A nanobody against a DUF4936 family protein

The starting design is a nanobody modelled against a helix, a loop and a second helix of a DUF4936 family protein from a Betaproteobacteria bacterium. All structures and binding effects here are predicted from computer models of the interface, not measured.

Target: MEHWFVYYKLPQREALALLPRLREMIDTVATATGVRARLLRKLGNETEPTTLMETYERIDDAAAFDAALRDALARAALPAAALQARRTERFGDL

Starting design: EVQLVESGGGLVQAGGSLRLSCVASGITISNDLMAWYRQPPGNERDWVATIVDGKKNYADSVKGRFTVSRDNAKNTLYLQMNSLEPEDTATYYCWDDKANIWGQGTLVTVSS

Here is the predicted structure of the unmutated complex.
């Protein structure tokens, strides 16, 4: 199984304003695919910028998951700063 | 090298139309999630429209006036802008999800 970790840095004010939209996006993906989805914040130095992380765990079908995530991302209308900073790390079970 | 190059911007009177193009090179954009964003002078870059697998979504402010489309044979994303308003004045950028890249932008100025 695969697990995907998607993260980006934003100024804290923007990150806070984005949370409802991000929760809706990841909930849509979780509902469509059955994966375990969470939204996390990096702990530590809180001055700026903050790091947000979307986690998607227990991915059975990576192609179907990727399609569902792309569909949800298309509707989320994320700010350009989040898209520009967006990075994805894919992990598999040992 | 992977690039997106926007073109088609310019000065247009309110009520007019423009078509923006975003030509991709170094990647094939068929079925990619792609978007148009715009940055009004002195403001943040705001979402305008997205396309993925033929599905299209629009910001409320442009719905009914703007149309996003893609020509896979020409590897080009388009934004048809009709009924332009002064509030549409901005630099317009295209974005591709797969490569996570932006173009350099094309300026649209709408005069009253």
């Amino acid at each position: 199984m695969e697990h995907w970790f998607v993260y980006y840095k934003l100024p804290q004010r923007e990150a806070l304003a984005l949370l409802p939209r991000l929760r809706e996006m990841i909930d849509t993906v979780a509902t469509a695919t059955g994966v375990r989805a969470r939204l996390l914040r990096k702990l530590g130095n809180e001055t700026e910028p903050t790091t947000l992380m979307e986690t998607y765990e227990r991915i059975d079908d990576a192609a179907a998951f990727d399609a569902a995530l792309r569909d949800a991302l298309a509707r989320a209308a994320l700010p350009a700063a989040a898209l520009q900073a967006r990075r994805t790390e894919r992990f598999g079970d040992l | 090298e992977v690039q997106l190059v926007e073109s088609g911007g310019g000065l247009v009177q309110a009520g007019g139309s423009l078509r923006l193009s975003c030509v991709a090179s170094g990647i094939t954009i068929s079925n990619d999630l792609m978007a148009w964003y715009r940055q009004p002078p002195g403001n943040e870059r705001d979402w305008v429209a997205t396309i993925v697998d033929g599905k299209k979504n629009y910001a409320d402010s442009v719905k009914g006036r703007f149309t996003v489309s893609r020509d896979n044979a020409k590897n080009t994303l388009y934004l048809q802008m009709n009924s332009l308003e002064p509030e549409d004045t901005a630099t317009y950028y295209c974005w591709d999800d797969k490569a996570n890249i932006w173009g350099q932008g094309t300026l649209v100025t709408v005069s009253s």

Numbering is sequential along each chain, not an antibody scheme, and residues 70 to 84 below are always the target's. The binder's CDR1 and CDR2 face the first helix: L33 rests on R70, L73 and A74, and K55 forms a salt bridge with D71. Framework residues Y37, R45, W47 and W102 cover the loop and second helix, while CDR3's W95 lies against L83. Each round alters the parent sequence, the best design so far.

1. True or false: L33P with N57M strengthens binding? False; predicted binding weakens, so the parent sequence stays. In CDR1, proline only grazes the helix that leucine rested on. In CDR2, M57 leans more fully on target R75, but K55's salt bridge and N31's backbone hydrogen bond to R70 disappear, perhaps outweighing the gains.

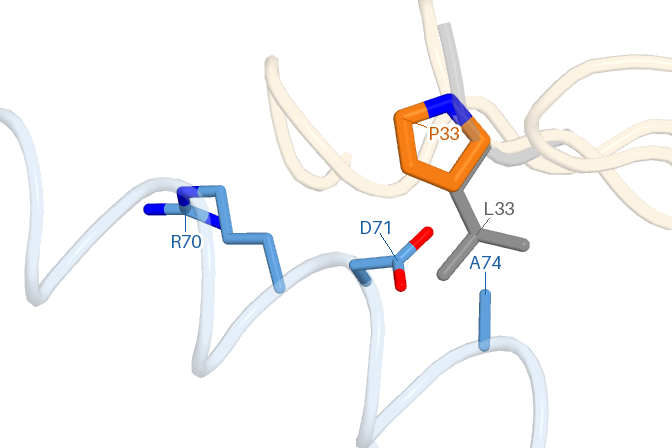
L33P near target R70, D71 and A74, old binder overlaid on the new pose, with the old side chain gray, the new orange and target residues blue. Only one of the repeated predictions is pictured each time, with dashes for its possible hydrogen bonds; the text follows the consensus of the predictions, so the two can differ.

2. Does D97Y with K98P gain or lose affinity against the parent sequence? It gains predicted affinity, and both CDR3 substitutions are kept. D97 scarcely reached target R70 and L73, whereas tyrosine lies against both. Its ring probably suits leucine and arginine's hydrocarbon stem better than a carboxylate does. Position 98 makes no steady contact either way, though proline may stiffen the loop.

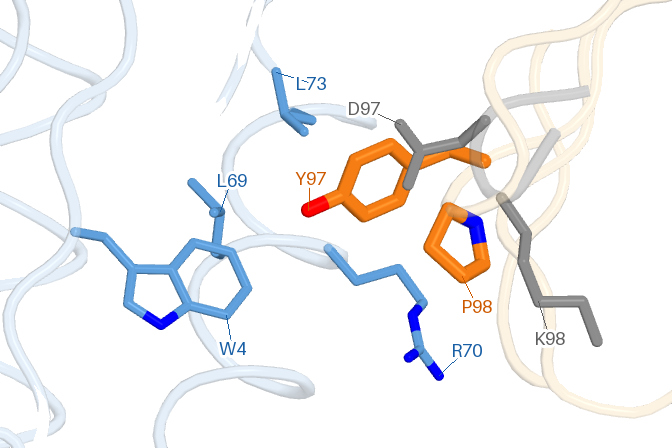
D97Y and K98P near target R70 and L73.

3. Is L33P with D53G better, worse or the same? Better, by prediction, and both carry forward. P33 trades leucine's contacts with target L73 and A74 for D71, keeping R70. V52 settles against D71 and R75, and Y97 reaches A74, although two hydrogen bonds are lost. Position 53 in CDR2 has no steady contact, but since L33P also appeared in round 1, its partner evidently matters.

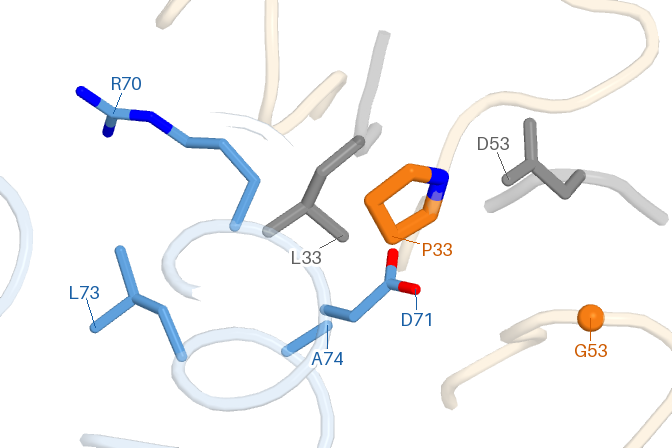
L33P and D53G near target R70, D71, L73 and A74.

4. Does V52F with Y97M gain or lose affinity? It loses heavily in the prediction and is dropped. No reliable pose emerges, so explanations are tentative. Phenylalanine may crowd valine's place beside target D71 and R75, while flexible methionine may poorly replace the ring spanning R70, L73, A74 and L83.

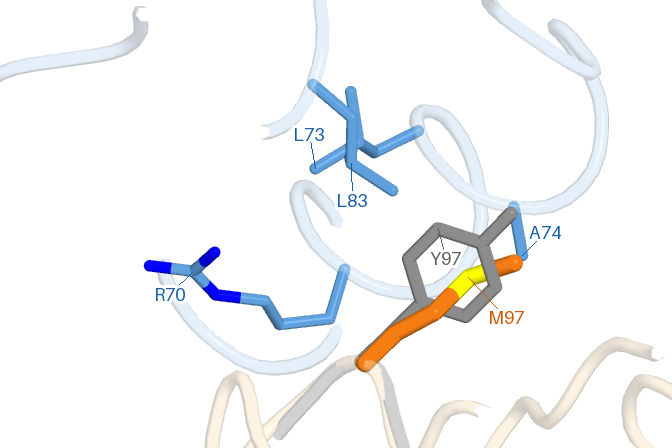
Y97M laid onto the earlier pose, near target R70, L73, A74 and L83.

5. True or false: P33N with T50S strengthens binding? False; predicted binding is much weaker, and the parent sequence stands. P33 lay against target R70 and D71, and CDR2's T50 against A74. Losing proline's rigidity or threonine's methyl group could loosen that fit, but the variant has no dependable pose to inspect.

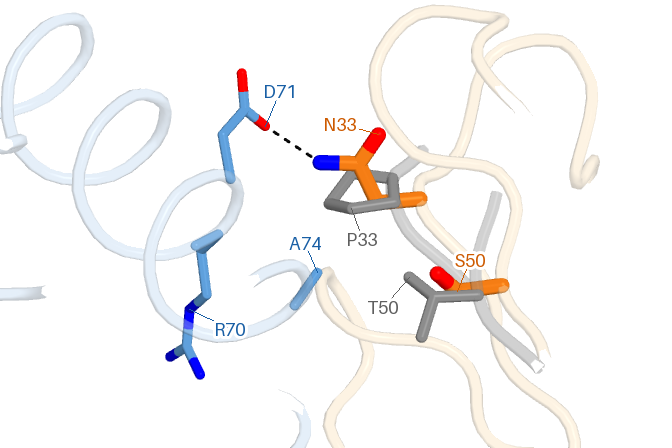
P33N and T50S near target R70, D71 and A74.

6. Does P33V with V52H gain or lose affinity against the parent sequence? Neither; predicted affinity is about the same, and the pair is not adopted. V33 touches target A74 instead of D71. H52 gives up R75 but hydrogen-bonds to D71, and the binder's D32 pairs with R70. These polar gains may be offset by Y97 leaving A74 and L83.

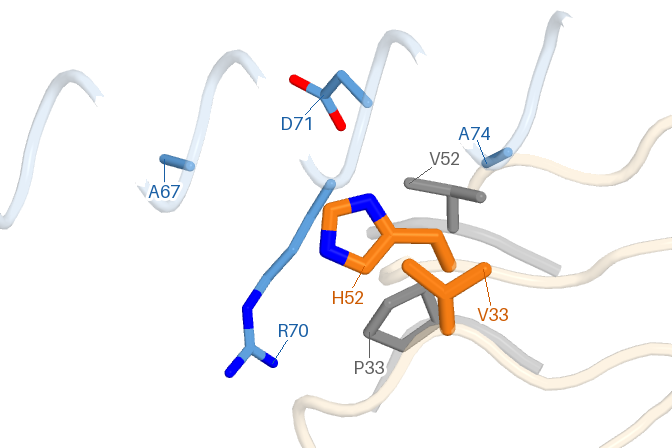
P33V and V52H near target R70, D71 and A74, old binder overlaid on the new pose.

7. Is V52D with W95V better, worse or the same? Much worse, by prediction, so neither is kept. The model cannot place the variant reliably. Aspartate would bring a negative charge beside target D71, albeit also near R75, and valine offers L83 far less surface than tryptophan does.

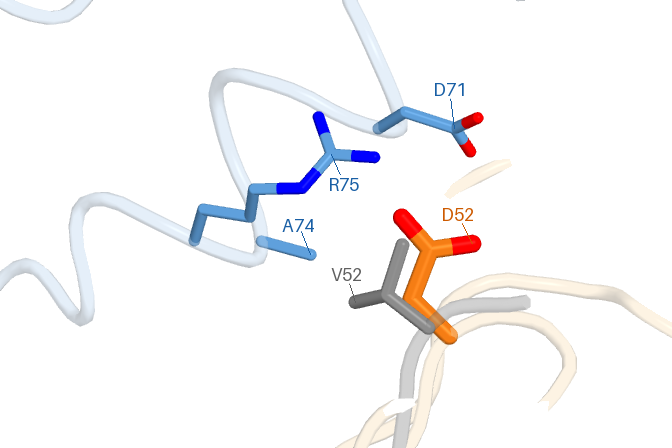
V52D laid onto the earlier pose, near target D71, A74 and R75.

8. Does D32N with K55D gain or lose affinity? It gains predicted affinity and becomes the parent sequence. K55 no longer had a steady contact, whereas D55 lies against target R75 and forms a salt bridge with it. Matching that positive charge is the likely benefit, although D32N, a CDR1 substitution without steady contact before or after, is not tested separately.

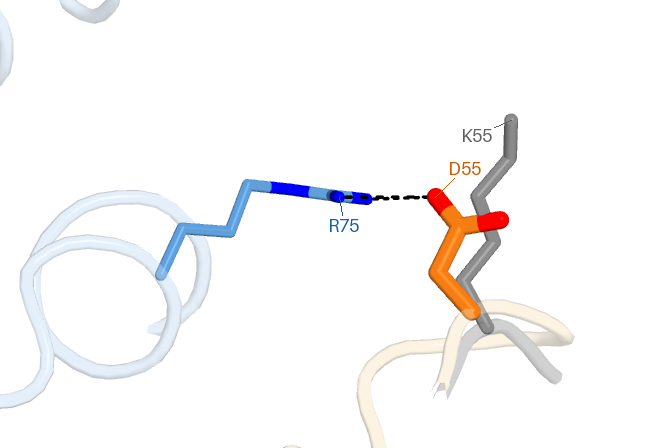
K55D beside target R75.

9. True or false: D55A with Y97W strengthens binding? False; predicted binding falls sharply, and both are discarded. Alanine cannot maintain the salt bridge to target R75, and tryptophan may be too bulky for tyrosine's place on L73, A74 and L83. With no trustworthy pose, both remain conjectures.

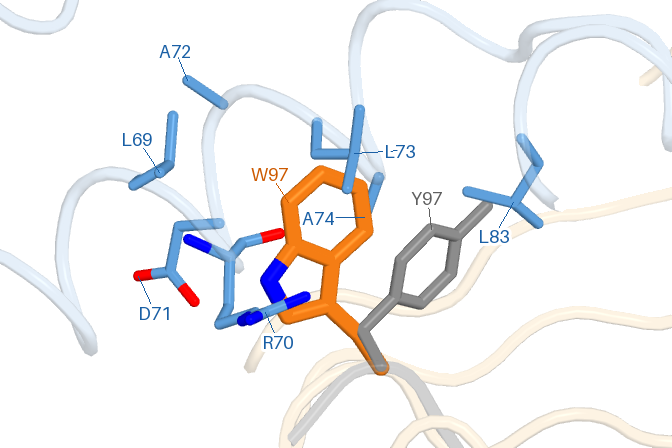
Y97W laid onto the earlier pose, near target L73, A74 and L83.

10. Does D55Y with Y97W gain or lose affinity against the parent sequence? It loses a great deal of predicted affinity and is set aside. Tyrosine could in principle stack on target R75, but it lacks aspartate's charge. Again the pose is unresolved, leaving open whether position 55 or the larger ring at 97 is responsible.

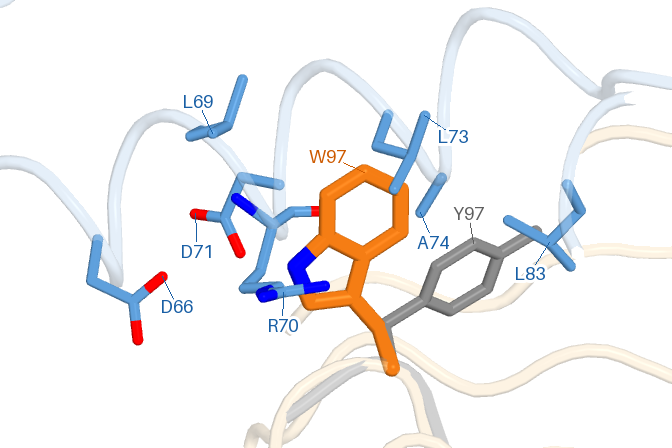
Y97W laid onto the earlier pose, near target R70, L73, A74 and L83.

11. Is P33D with P98V better, worse or the same? Far worse in the prediction, so the parent sequence remains. The binder adopts a different pose: D33 loses proline's contacts with target R70 and D71, and V98 makes a backbone hydrogen bond to target R23, where P98 had brushed R70. Repulsion from D71 or greater loop freedom may contribute.

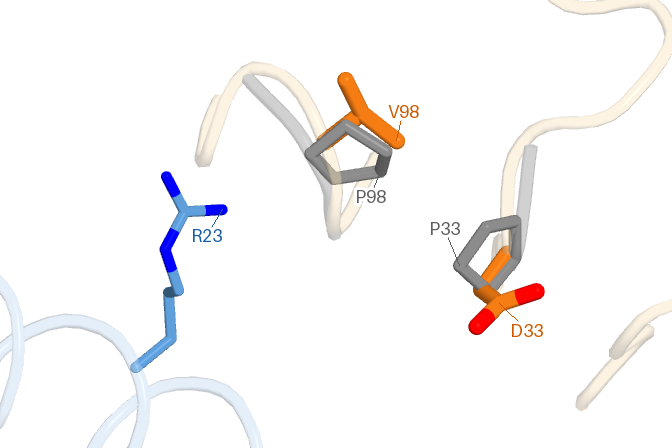
P33D and P98V with target R23, old binder overlaid on the new pose.

12. Does V52R with D55Y gain or lose affinity? It loses predicted affinity and is not retained. R52 forms a salt bridge with target D71 and touches A74 and R75, but Y55 has no steady contact and P33 leaves D71. The new charge pair apparently fails to make up for the one lost at R75.

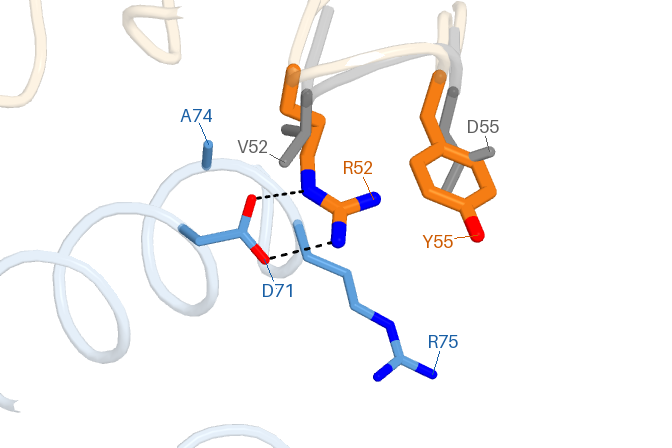
V52R and D55Y near target D71, A74 and R75.

13. True or false: V52A with W95I strengthens binding? False; modelled binding is far weaker, and neither carries forward. A52 leaves target D71 but keeps R75, adding a backbone hydrogen bond, while I95 hardly reaches L83. P33 and T50 gain contacts with A74, yet these seem not to offset shrinking two nonpolar side chains.

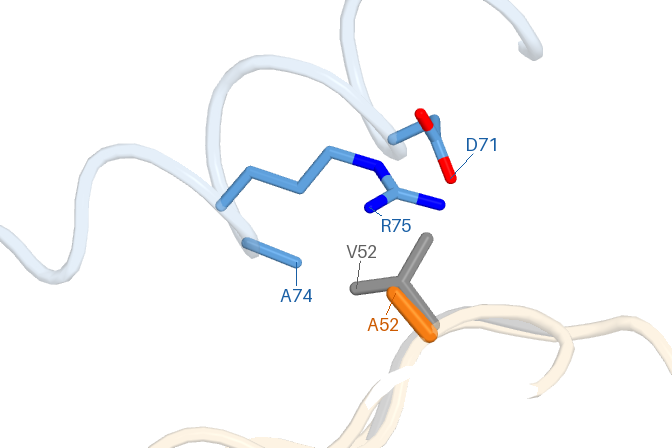
V52A near target D71, A74 and R75.

14. Does P33I with V52Y gain or lose affinity against the parent sequence? It loses substantially, by prediction, and is dropped. Both substitutions add bulk where proline and valine shared target D71. Crowding against the helix is plausible, but there is no credible pose to confirm it.

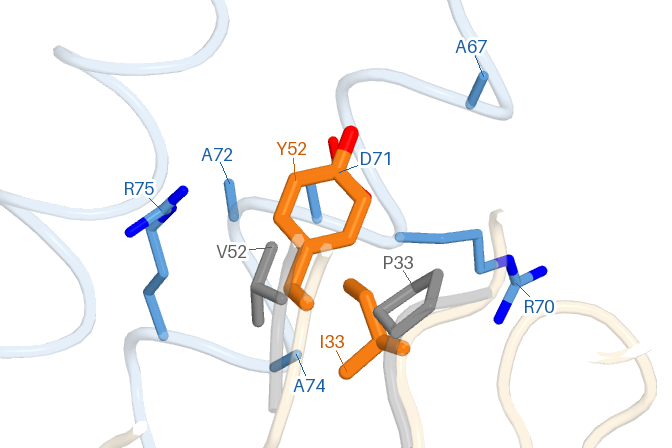
P33I and V52Y laid onto the earlier pose, near target R70, D71 and R75.

15. Is V52H with Y97I better, worse or the same? Much worse in the model, leaving the parent sequence unchanged. No convincing pose is found. Histidine was tolerated in round 6, though in another sequence context, so suspicion falls on isoleucine, whose branched shape may not cover target L73, A74 and L83 as tyrosine does.

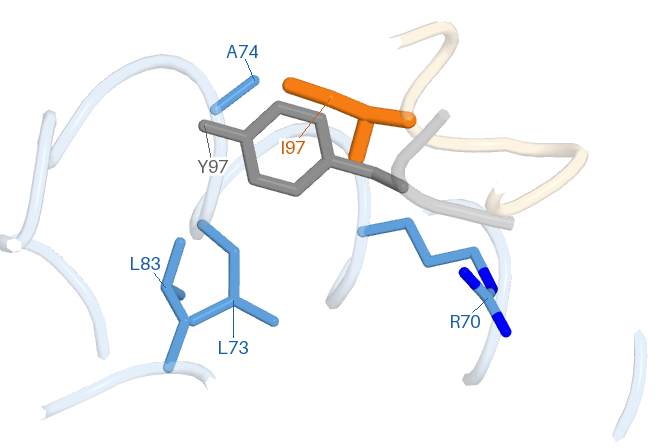
Y97I near target R70, L73, A74 and L83.

16. Does D55E with Y97W gain or lose affinity? It loses much of its predicted affinity and is discarded. E55 preserves the salt bridge to target R75, and W97 keeps tyrosine's partners while adding a backbone hydrogen bond to R70. W102 leaves Q84, but the contacts hardly explain so large a drop. Y97W is the common factor with rounds 9 and 10.

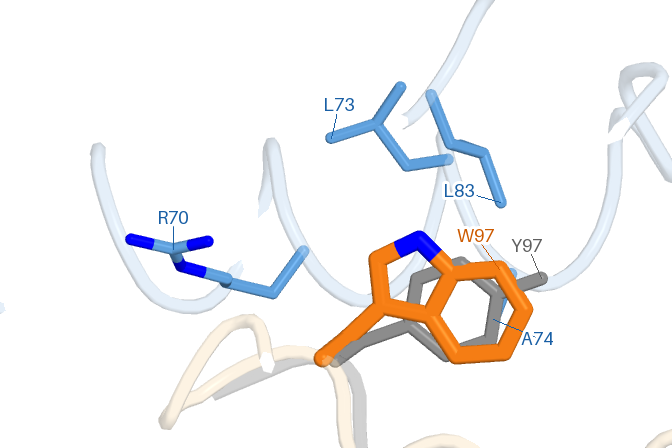
Y97W near target R70, L73, A74 and L83.

17. True or false: Y97E with P98S strengthens binding? False; predicted binding weakens greatly, so the parent sequence holds. E97 touches target R70, L73 and A74 but misses L83, and S98 adds a backbone hydrogen bond to R70. P33 leaves R70 and W102 leaves Q84. A carboxylate probably covers this largely nonpolar patch poorly.

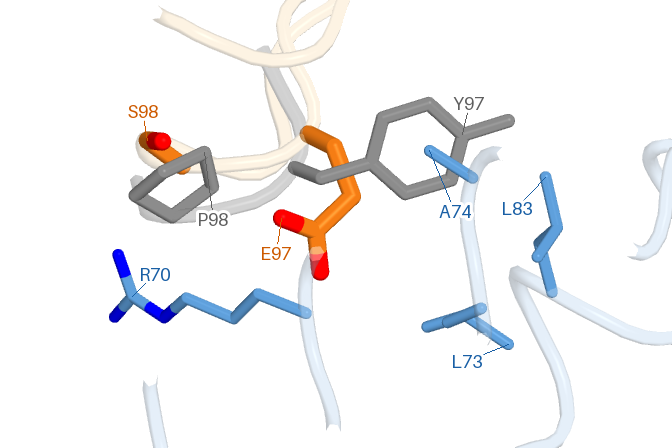
Y97E and P98S near target R70, L73, A74 and L83.

18. Does T50I with Y97L gain or lose affinity against the parent sequence? It loses markedly in the prediction and is not kept. Isoleucine enlarges a residue that only skimmed target A74, and leucine replaces the ring over L73, A74 and L83. The pose is uncertain, but nonpolar character alone appears insufficient.

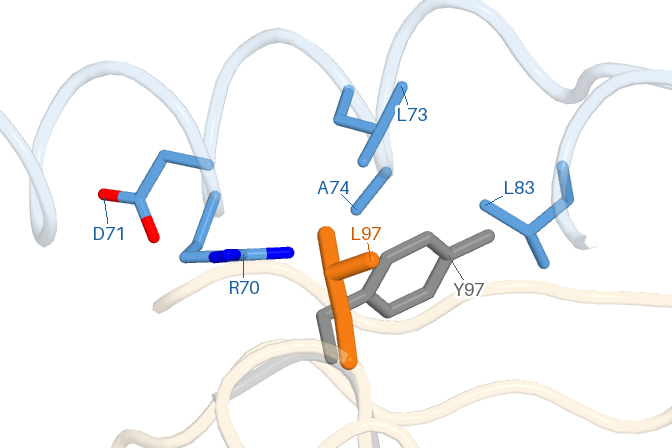
Y97L laid onto the earlier pose, near target L73, A74 and L83.

The best design comes from round 8 and carries D32N, L33P, D53G, K55D, D97Y and K98P. It has a confidently modelled interface and is predicted to bind far better than the start.

Final design: EVQLVESGGGLVQAGGSLRLSCVASGITISNNPMAWYRQPPGNERDWVATIVGGDKNYADSVKGRFTVSRDNAKNTLYLQMNSLEPEDTATYYCWDYPANIWGQGTLVTVSS

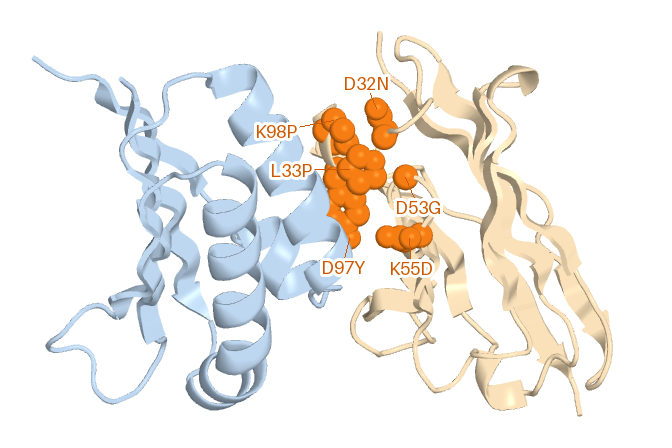
The final complex, target pale blue and binder pale orange, with side chains that differ from the start as orange spheres.

For this target, the predictions favor aromatic cover over its nonpolar patch: tyrosine at binder position 97 across L73, A74 and L83, and tryptophan at 95 against L83. Along the first helix they favor compact P33 and V52, although valine with histidine fares similarly, and aspartate at 55 opposite R75. Framework residues Y37, R45, W47 and W102, never varied, hold the loop and second helix.

The predictions disfavor variants that replace Y97, even with tryptophan, shrink W95, put an acid at 33 or 52, place phenylalanine or tyrosine at 52, or remove the charge at 55. Because every round pairs two substitutions, these preferences for individual positions remain inferences.